User: A phenylalanine on a loop, with two tyrosines nearby, marks this site on a helix-turn-helix transcriptional regulator from Comamonadaceae.

Target: MQLNRTKPEAPVYIQGPRLRQRWGISNSTFYEKLKAGVIPAPEYPFGPSKPYWRMEAIERFEDASKVGA

Starting minibinder: SSILERIRNLLSQFFSKKEVEFILKHLKKLPEKFGEEFFNQVVSVIKKEEKKFASKKSGLSKKEFIDDVQLGVLNILARIKEKAKQ

Predicted complex (target, then binder):
Amino acid sequence: MQLNRTKPEAPVYIQGPRLRQRWGISNSTFYEKLKAGVIPAPEYPFGPSKPYWRMEAIERFEDASKVGA
Amino acid sequence: SSILERIRNLLSQFFSKKEVEFILKHLKKLPEKFGEEFFNQVVSVIKKEEKKFASKKSGLSKKEFIDDVQLGVLNILARIKEKAKQ
């Protein structure tokens, strides 16, 4: 095990279908929120057609939504 | 190398040609030992996701299975890239 020293950890990603499932929303609602800039911006590690989200960004967004929903 | 060709063949089942080449470009920038590590971890993820898909009680579609494998590969690549910096 590490000695609890601070160092960068690899990002963990989630895809759109799993994120939609997590929030219980339709594909169209998810897309509209994405276009509106409501949900965190994705990354495109494999090219522009396949967005992925960092879990840390999703979790921060969810925490902020509890106070500002 | 032969490990990169094995990776190409493995990933072609789940990714387009362009996506496979993009992933291989990232791996080529790393020391060669990480190619075998990547291959082994991808095989492990595929087996894990295949078990879930085959269970039928999971309710997973084929598209969801492929999406889950692709996500697993991205997370493996991210971990290996971070490890290689250290």

How should I read the rounds?

Expert: All structures and binding effects are computed, with nothing measured. Replacements are made in the reference, the best binder so far, and the residues they contact are the target's.

User: Binder Asn75, in helix 4, touches Val12 and hydrogen-bonds to Tyr13's backbone. Would asparagine 75 to serine give a firmer hold?

Expert: No, a far weaker one is predicted. No reliable pose emerges; perhaps the shorter serine cannot reach that backbone in this setting.

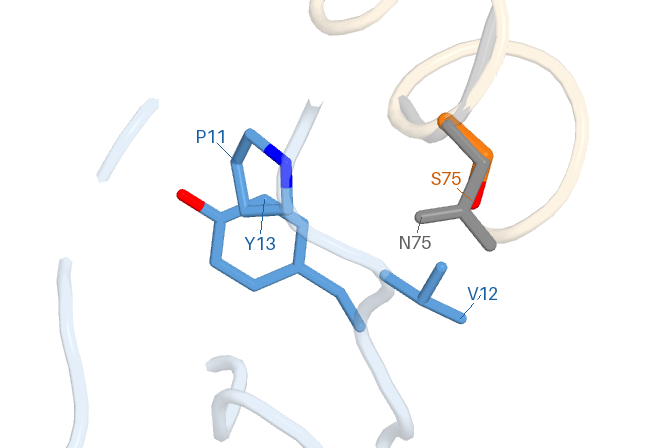
Asparagine 75 to serine near target Pro11, Val12 and Tyr13, with the old side chain gray, the new orange and the target blue. Dashes in these pictures mark polar contacts in a single prediction; the text goes by what most predictions agree on, which may be fewer bonds.

User: Loop residue Ser16 has no lasting contact, while Phe22 in helix 2 meets Pro45 and Phe46. How does binding fare with serine 16 to threonine plus phenylalanine 22 to valine?

Expert: Predicted binding improves, and both carry forward. Val22 only grazes those partners, while binder Asn75 and Arg79 gain hydrogen bonds to the target backbone. Less bulk may let the binder settle differently, but neither replacement is isolated.

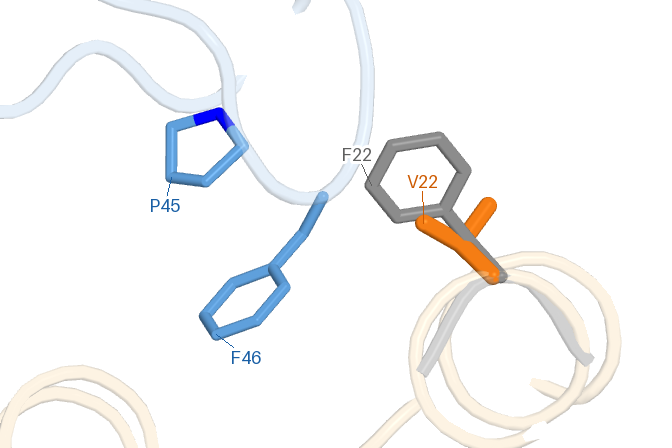
Phenylalanine 22 to valine beside target Pro45 and Phe46.

User: Glu19 in helix 2 touches Phe46 and forms a salt bridge with Lys50. Should glutamate 19 to tyrosine with valine 22 to isoleucine raise affinity?

Expert: No, a large decrease is expected, with no dependable pose. Losing the charge pair may contribute.

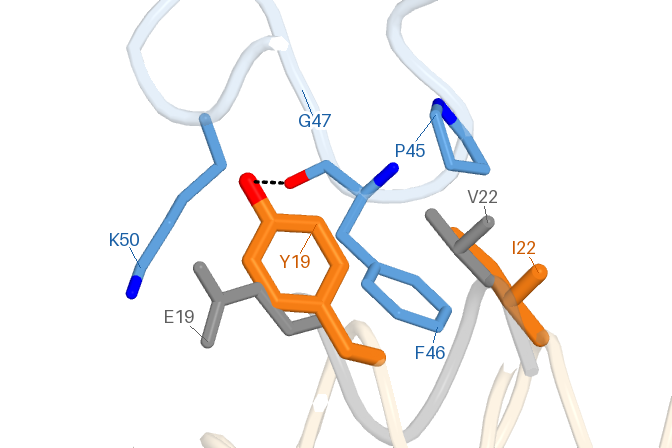
Glutamate 19 to tyrosine and valine 22 to isoleucine near target Phe46 and Lys50.

User: At the same positions, does glutamate 19 to phenylalanine with valine 22 to tryptophan reduce affinity?

Expert: Yes, computed affinity falls steeply. Placement is again uncertain; the rings remove a charge and might crowd the target loop.

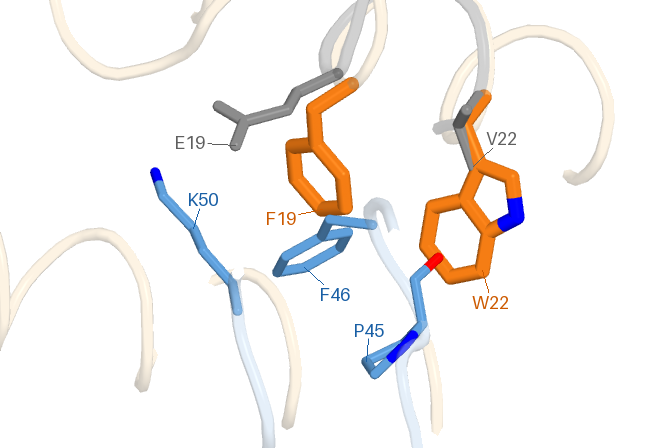
Glutamate 19 to phenylalanine and valine 22 to tryptophan near target Phe46 and Lys50.

User: Leu74 in helix 4 nestles among Tyr13, Pro45, Phe46 and Tyr52, while Asn75 bonds to the Val12 and Tyr13 backbone. Would leucine 74 to asparagine with asparagine 75 to arginine hold more firmly?

Expert: No, far less firmly in the prediction, which finds no trustworthy pose. Plausibly, an amide suits the hydrophobic patch poorly and arginine is too long.

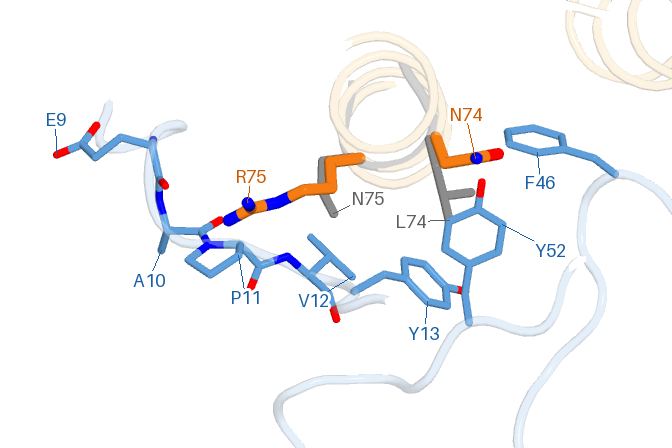
Leucine 74 to asparagine and asparagine 75 to arginine near target Val12, Tyr13 and Phe46.

User: Is binding at that patch preserved, improved or reduced by leucine 74 to valine?

Expert: Reduced, the prediction says. Valine keeps the same partners but, being shorter, may fill the space less well.

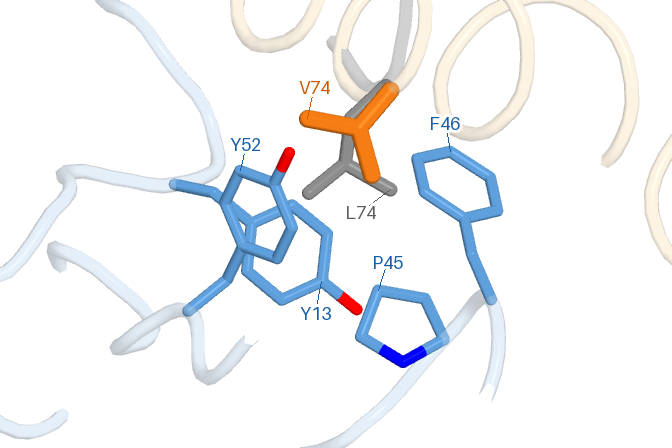
Leucine 74 to valine among target Tyr13, Pro45, Phe46 and Tyr52.

User: Leu71 in helix 4 lies against Tyr13, Ile14, Gln15 and Tyr52. Should leucine 71 to valine increase affinity?

Expert: Yes, an increase is expected, and Val71 joins the reference. Its partners are unchanged, so contacts don't explain the gain.

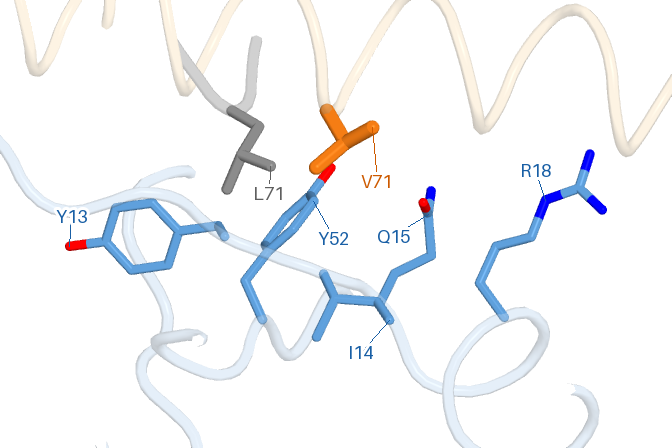
Leucine 71 to valine beside target Tyr13, Ile14, Gln15 and Tyr52.

User: Ala78 in helix 4 rests on Pro11. Does alanine 78 to aspartate lower affinity?

Expert: Yes, modelled affinity drops sharply. Aspartate hydrogen-bonds to Tyr13, but binder Glu19 loses its bridge to Lys50, suggesting an unfavorable shift.

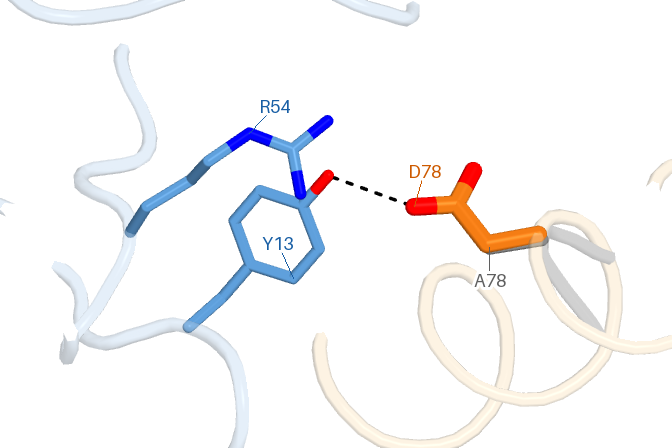
Alanine 78 to aspartate near target Tyr13 and Arg54.

User: Asn75 still bonds to Tyr13's backbone. Would asparagine 75 to valine tighten the hold?

Expert: No, the predicted hold is much looser. Valine touches Val12 and Tyr13, but its side chain cannot hydrogen-bond, and the Glu19 bridge disappears. Both losses probably matter.

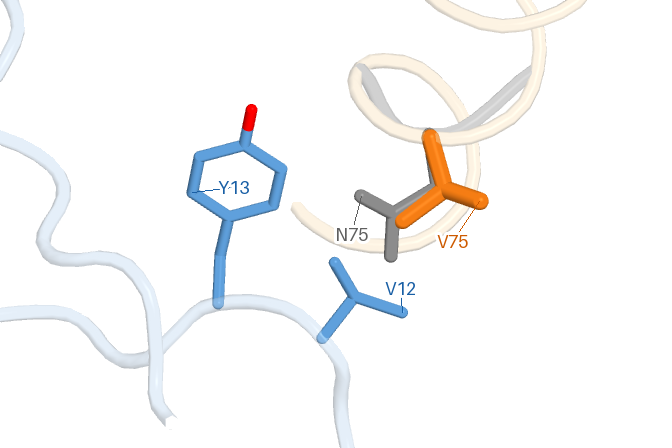
Asparagine 75 to valine beside target Val12 and Tyr13.

User: In helix 4, Gln70 hydrogen-bonds to Lys50, Leu74 occupies the aromatic patch and Ile80 has no stable contact. What follows glutamine 70 to asparagine, leucine 74 to alanine and isoleucine 80 to valine?

Expert: Greatly reduced binding is predicted. Asn70 loses the hydrogen bond, Ala74 loses Pro45 and binder Val71 loses Tyr13. Shorter reach is a likely cause, though the effects cannot be separated.

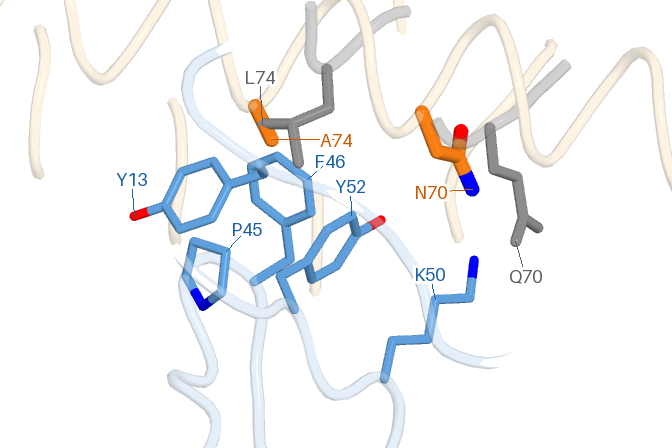
Leucine 74 to alanine and glutamine 70 to asparagine near target Tyr13, Phe46 and Lys50.

User: Back beside target Pro11, should alanine 78 to isoleucine increase affinity?

Expert: No, a large decrease is expected. Isoleucine meets Tyr13, the Glu19 bridge breaks, and binder Lys63 approaches the similarly charged target Lys50. The bulk may displace the binder.

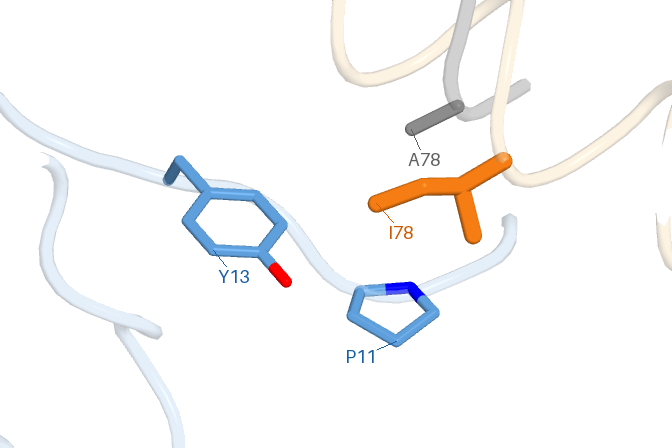
Alanine 78 to isoleucine near target Pro11 and Tyr13.

User: Asp68 in helix 4 forms a salt bridge with Arg18. Does aspartate 68 to leucine reduce affinity?

Expert: Yes, computed affinity decreases. Leucine merely brushes Gln15, probably too little to replace the charge pair.

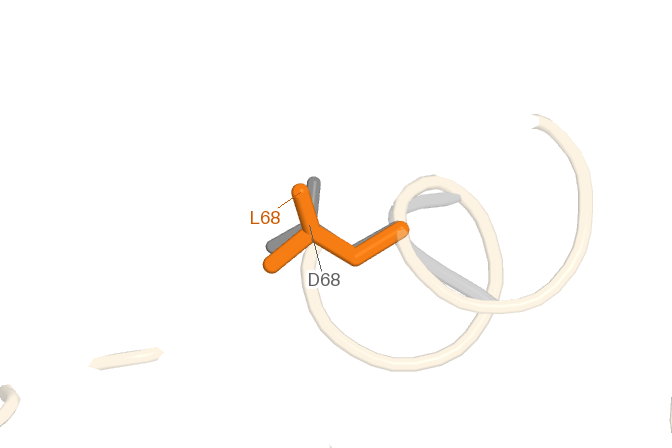
Aspartate 68 to leucine, with no target residue near enough to draw.

User: Glu82 in helix 4 touches Ala10. Would glutamate 82 to isoleucine hold more firmly?

Expert: No, about as firmly, by prediction, so the reference stays. Isoleucine also touches Ala10, suggesting this contact needs no charge.

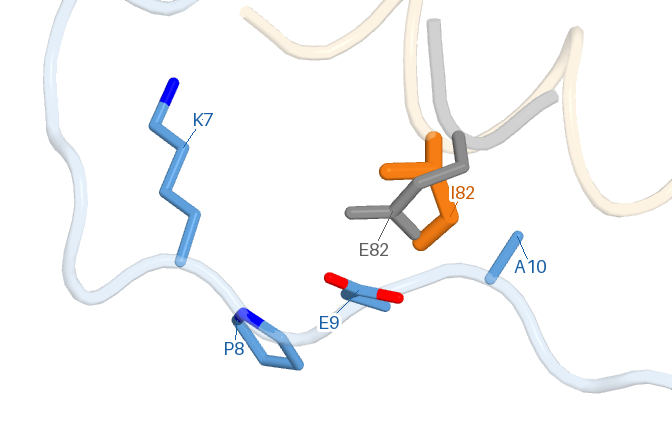
Glutamate 82 to isoleucine near target Pro8, Glu9 and Ala10.

User: Ile23 in helix 2 contacts Phe46, and Val71 meets Tyr13, Ile14, Gln15 and Tyr52. How does binding respond to isoleucine 23 to phenylalanine with valine 71 to methionine?

Expert: It is predicted to weaken greatly. Phe23 keeps Phe46, while Met71 trades Tyr13 for Arg18. Either larger side chain could disturb the fit.

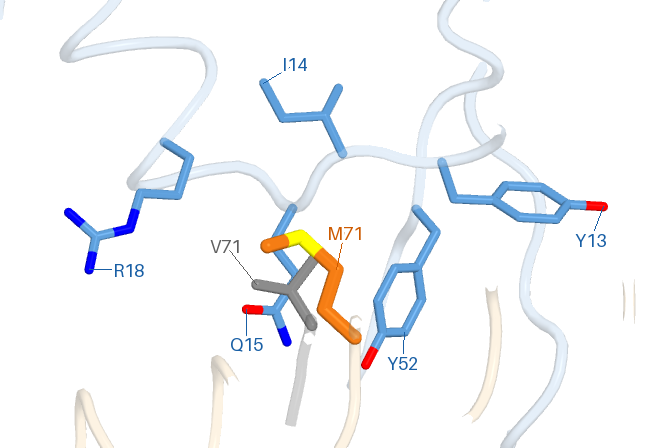
Valine 71 to methionine near target Tyr13, Gln15, Arg18 and Tyr52.

User: With Val71 now in the reference, should leucine 74 to valine in the aromatic patch raise affinity?

Expert: No, a large decrease is expected. Val74 loses Pro45 and binder Val71 loses Tyr13; two shortened neighbors may leave the patch underfilled.

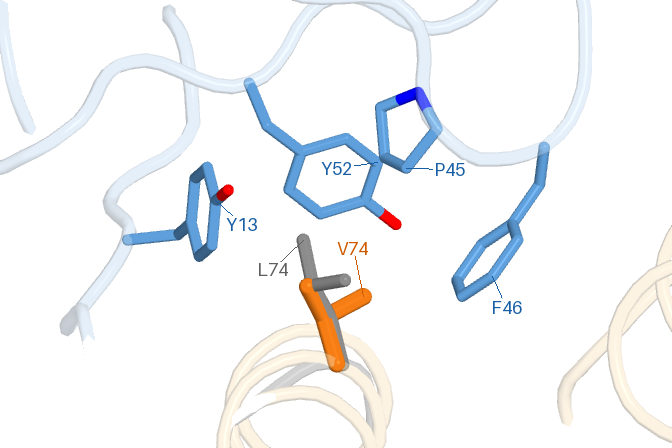
Leucine 74 to valine against target Tyr13, Pro45, Phe46 and Tyr52.

User: Thr16 lacks a regular partner, Gln70 bonds to Lys50 and Ala78 touches Pro11. Do threonine 16 to serine, glutamine 70 to asparagine and alanine 78 to aspartate reduce affinity?

Expert: Yes, modelled affinity falls a long way. Asp78 bonds to Tyr13 and pairs with Arg54, but Asn70 loses the Lys50 bond. The new salt bridge seems insufficient here.

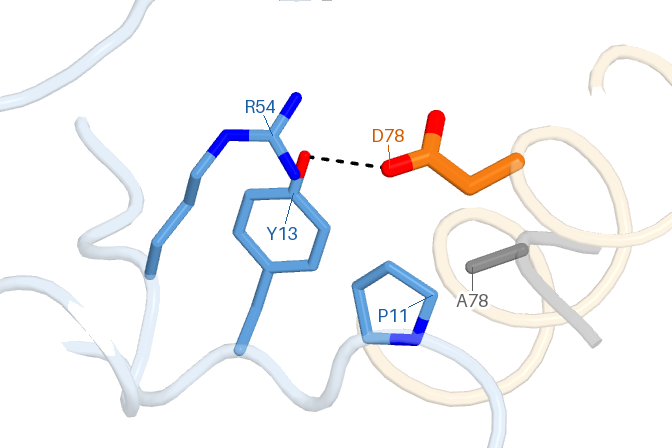
Alanine 78 to aspartate near target Pro11, Tyr13 and Arg54.

User: Asn75 engages Val12 and Tyr13's backbone, Ala78 touches Pro11, and Glu82 touches Ala10. Would asparagine 75 to serine, alanine 78 to aspartate and glutamate 82 to lysine give a firmer hold?

Expert: Yes, a firmer one is predicted, and all three are kept. Ser75 touches Pro11 and bonds to Val12's backbone, while Asp78 rests on Val12 and forms a salt bridge with Arg54. Lys82 also lies near Arg54, a potential repulsion. The serine and aspartate each weakened predicted binding alone, so the replacements probably cooperate, perhaps by reseating the helix.

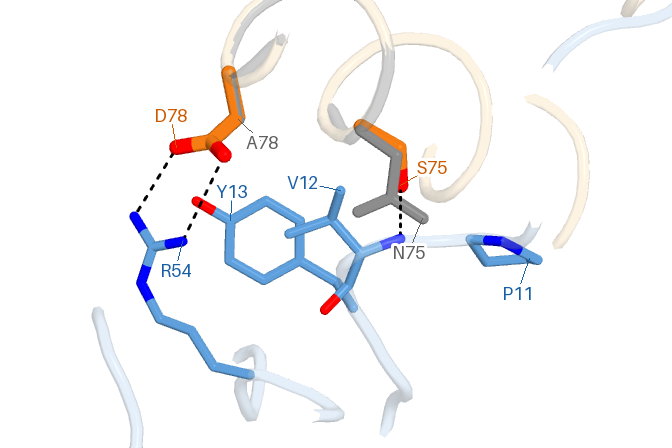
Asparagine 75 to serine and alanine 78 to aspartate near target Pro11, Val12, Tyr13 and Arg54.

User: Which design is best overall?

Expert: This last reference, carrying Thr16, Val22, Val71, Ser75, Asp78 and Lys82. It is predicted to bind far better than the start, with a confidently modelled interface.

Final binder: SSILERIRNLLSQFFTKKEVEVILKHLKKLPEKFGEEFFNQVVSVIKKEEKKFASKKSGLSKKEFIDDVQVGVLSILDRIKKKAKQ

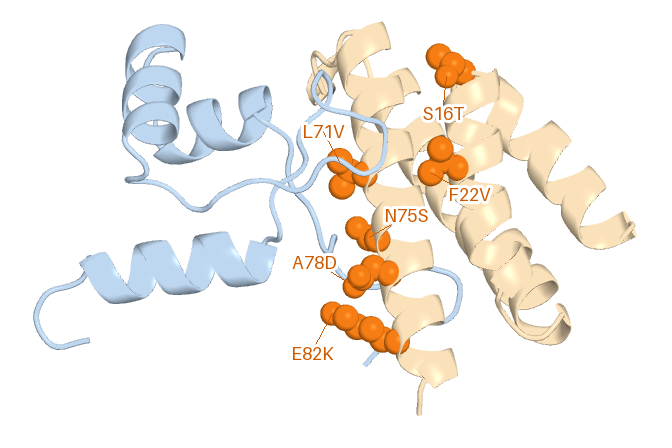
The final complex, with the target pale blue, the binder pale orange and side chains that differ from the start as orange spheres.

User: What does this target want from a binder?

Expert: The predictions favor a hydrophobic center against target Tyr13, Phe46 and Tyr52: leucine at binder position 74 and the smaller valine at 71, with binder Phe15, Val22 and Ile23 around the Phe46 ring. Polar partners surround it, binder Glu19 and Gln70 for target Lys50, and binder Asp68 for target Arg18.

Binder position 75 favors a side chain that hydrogen-bonds to the target backbone: asparagine with alanine at 78 or, better, serine together with Asp78 and Lys82. Position 82 appears tolerant. Avoid shortening Leu74, removing the acids at 19 or 68, putting a bulky hydrophobic residue at 78, or introducing Ser75 or Asp78 alone.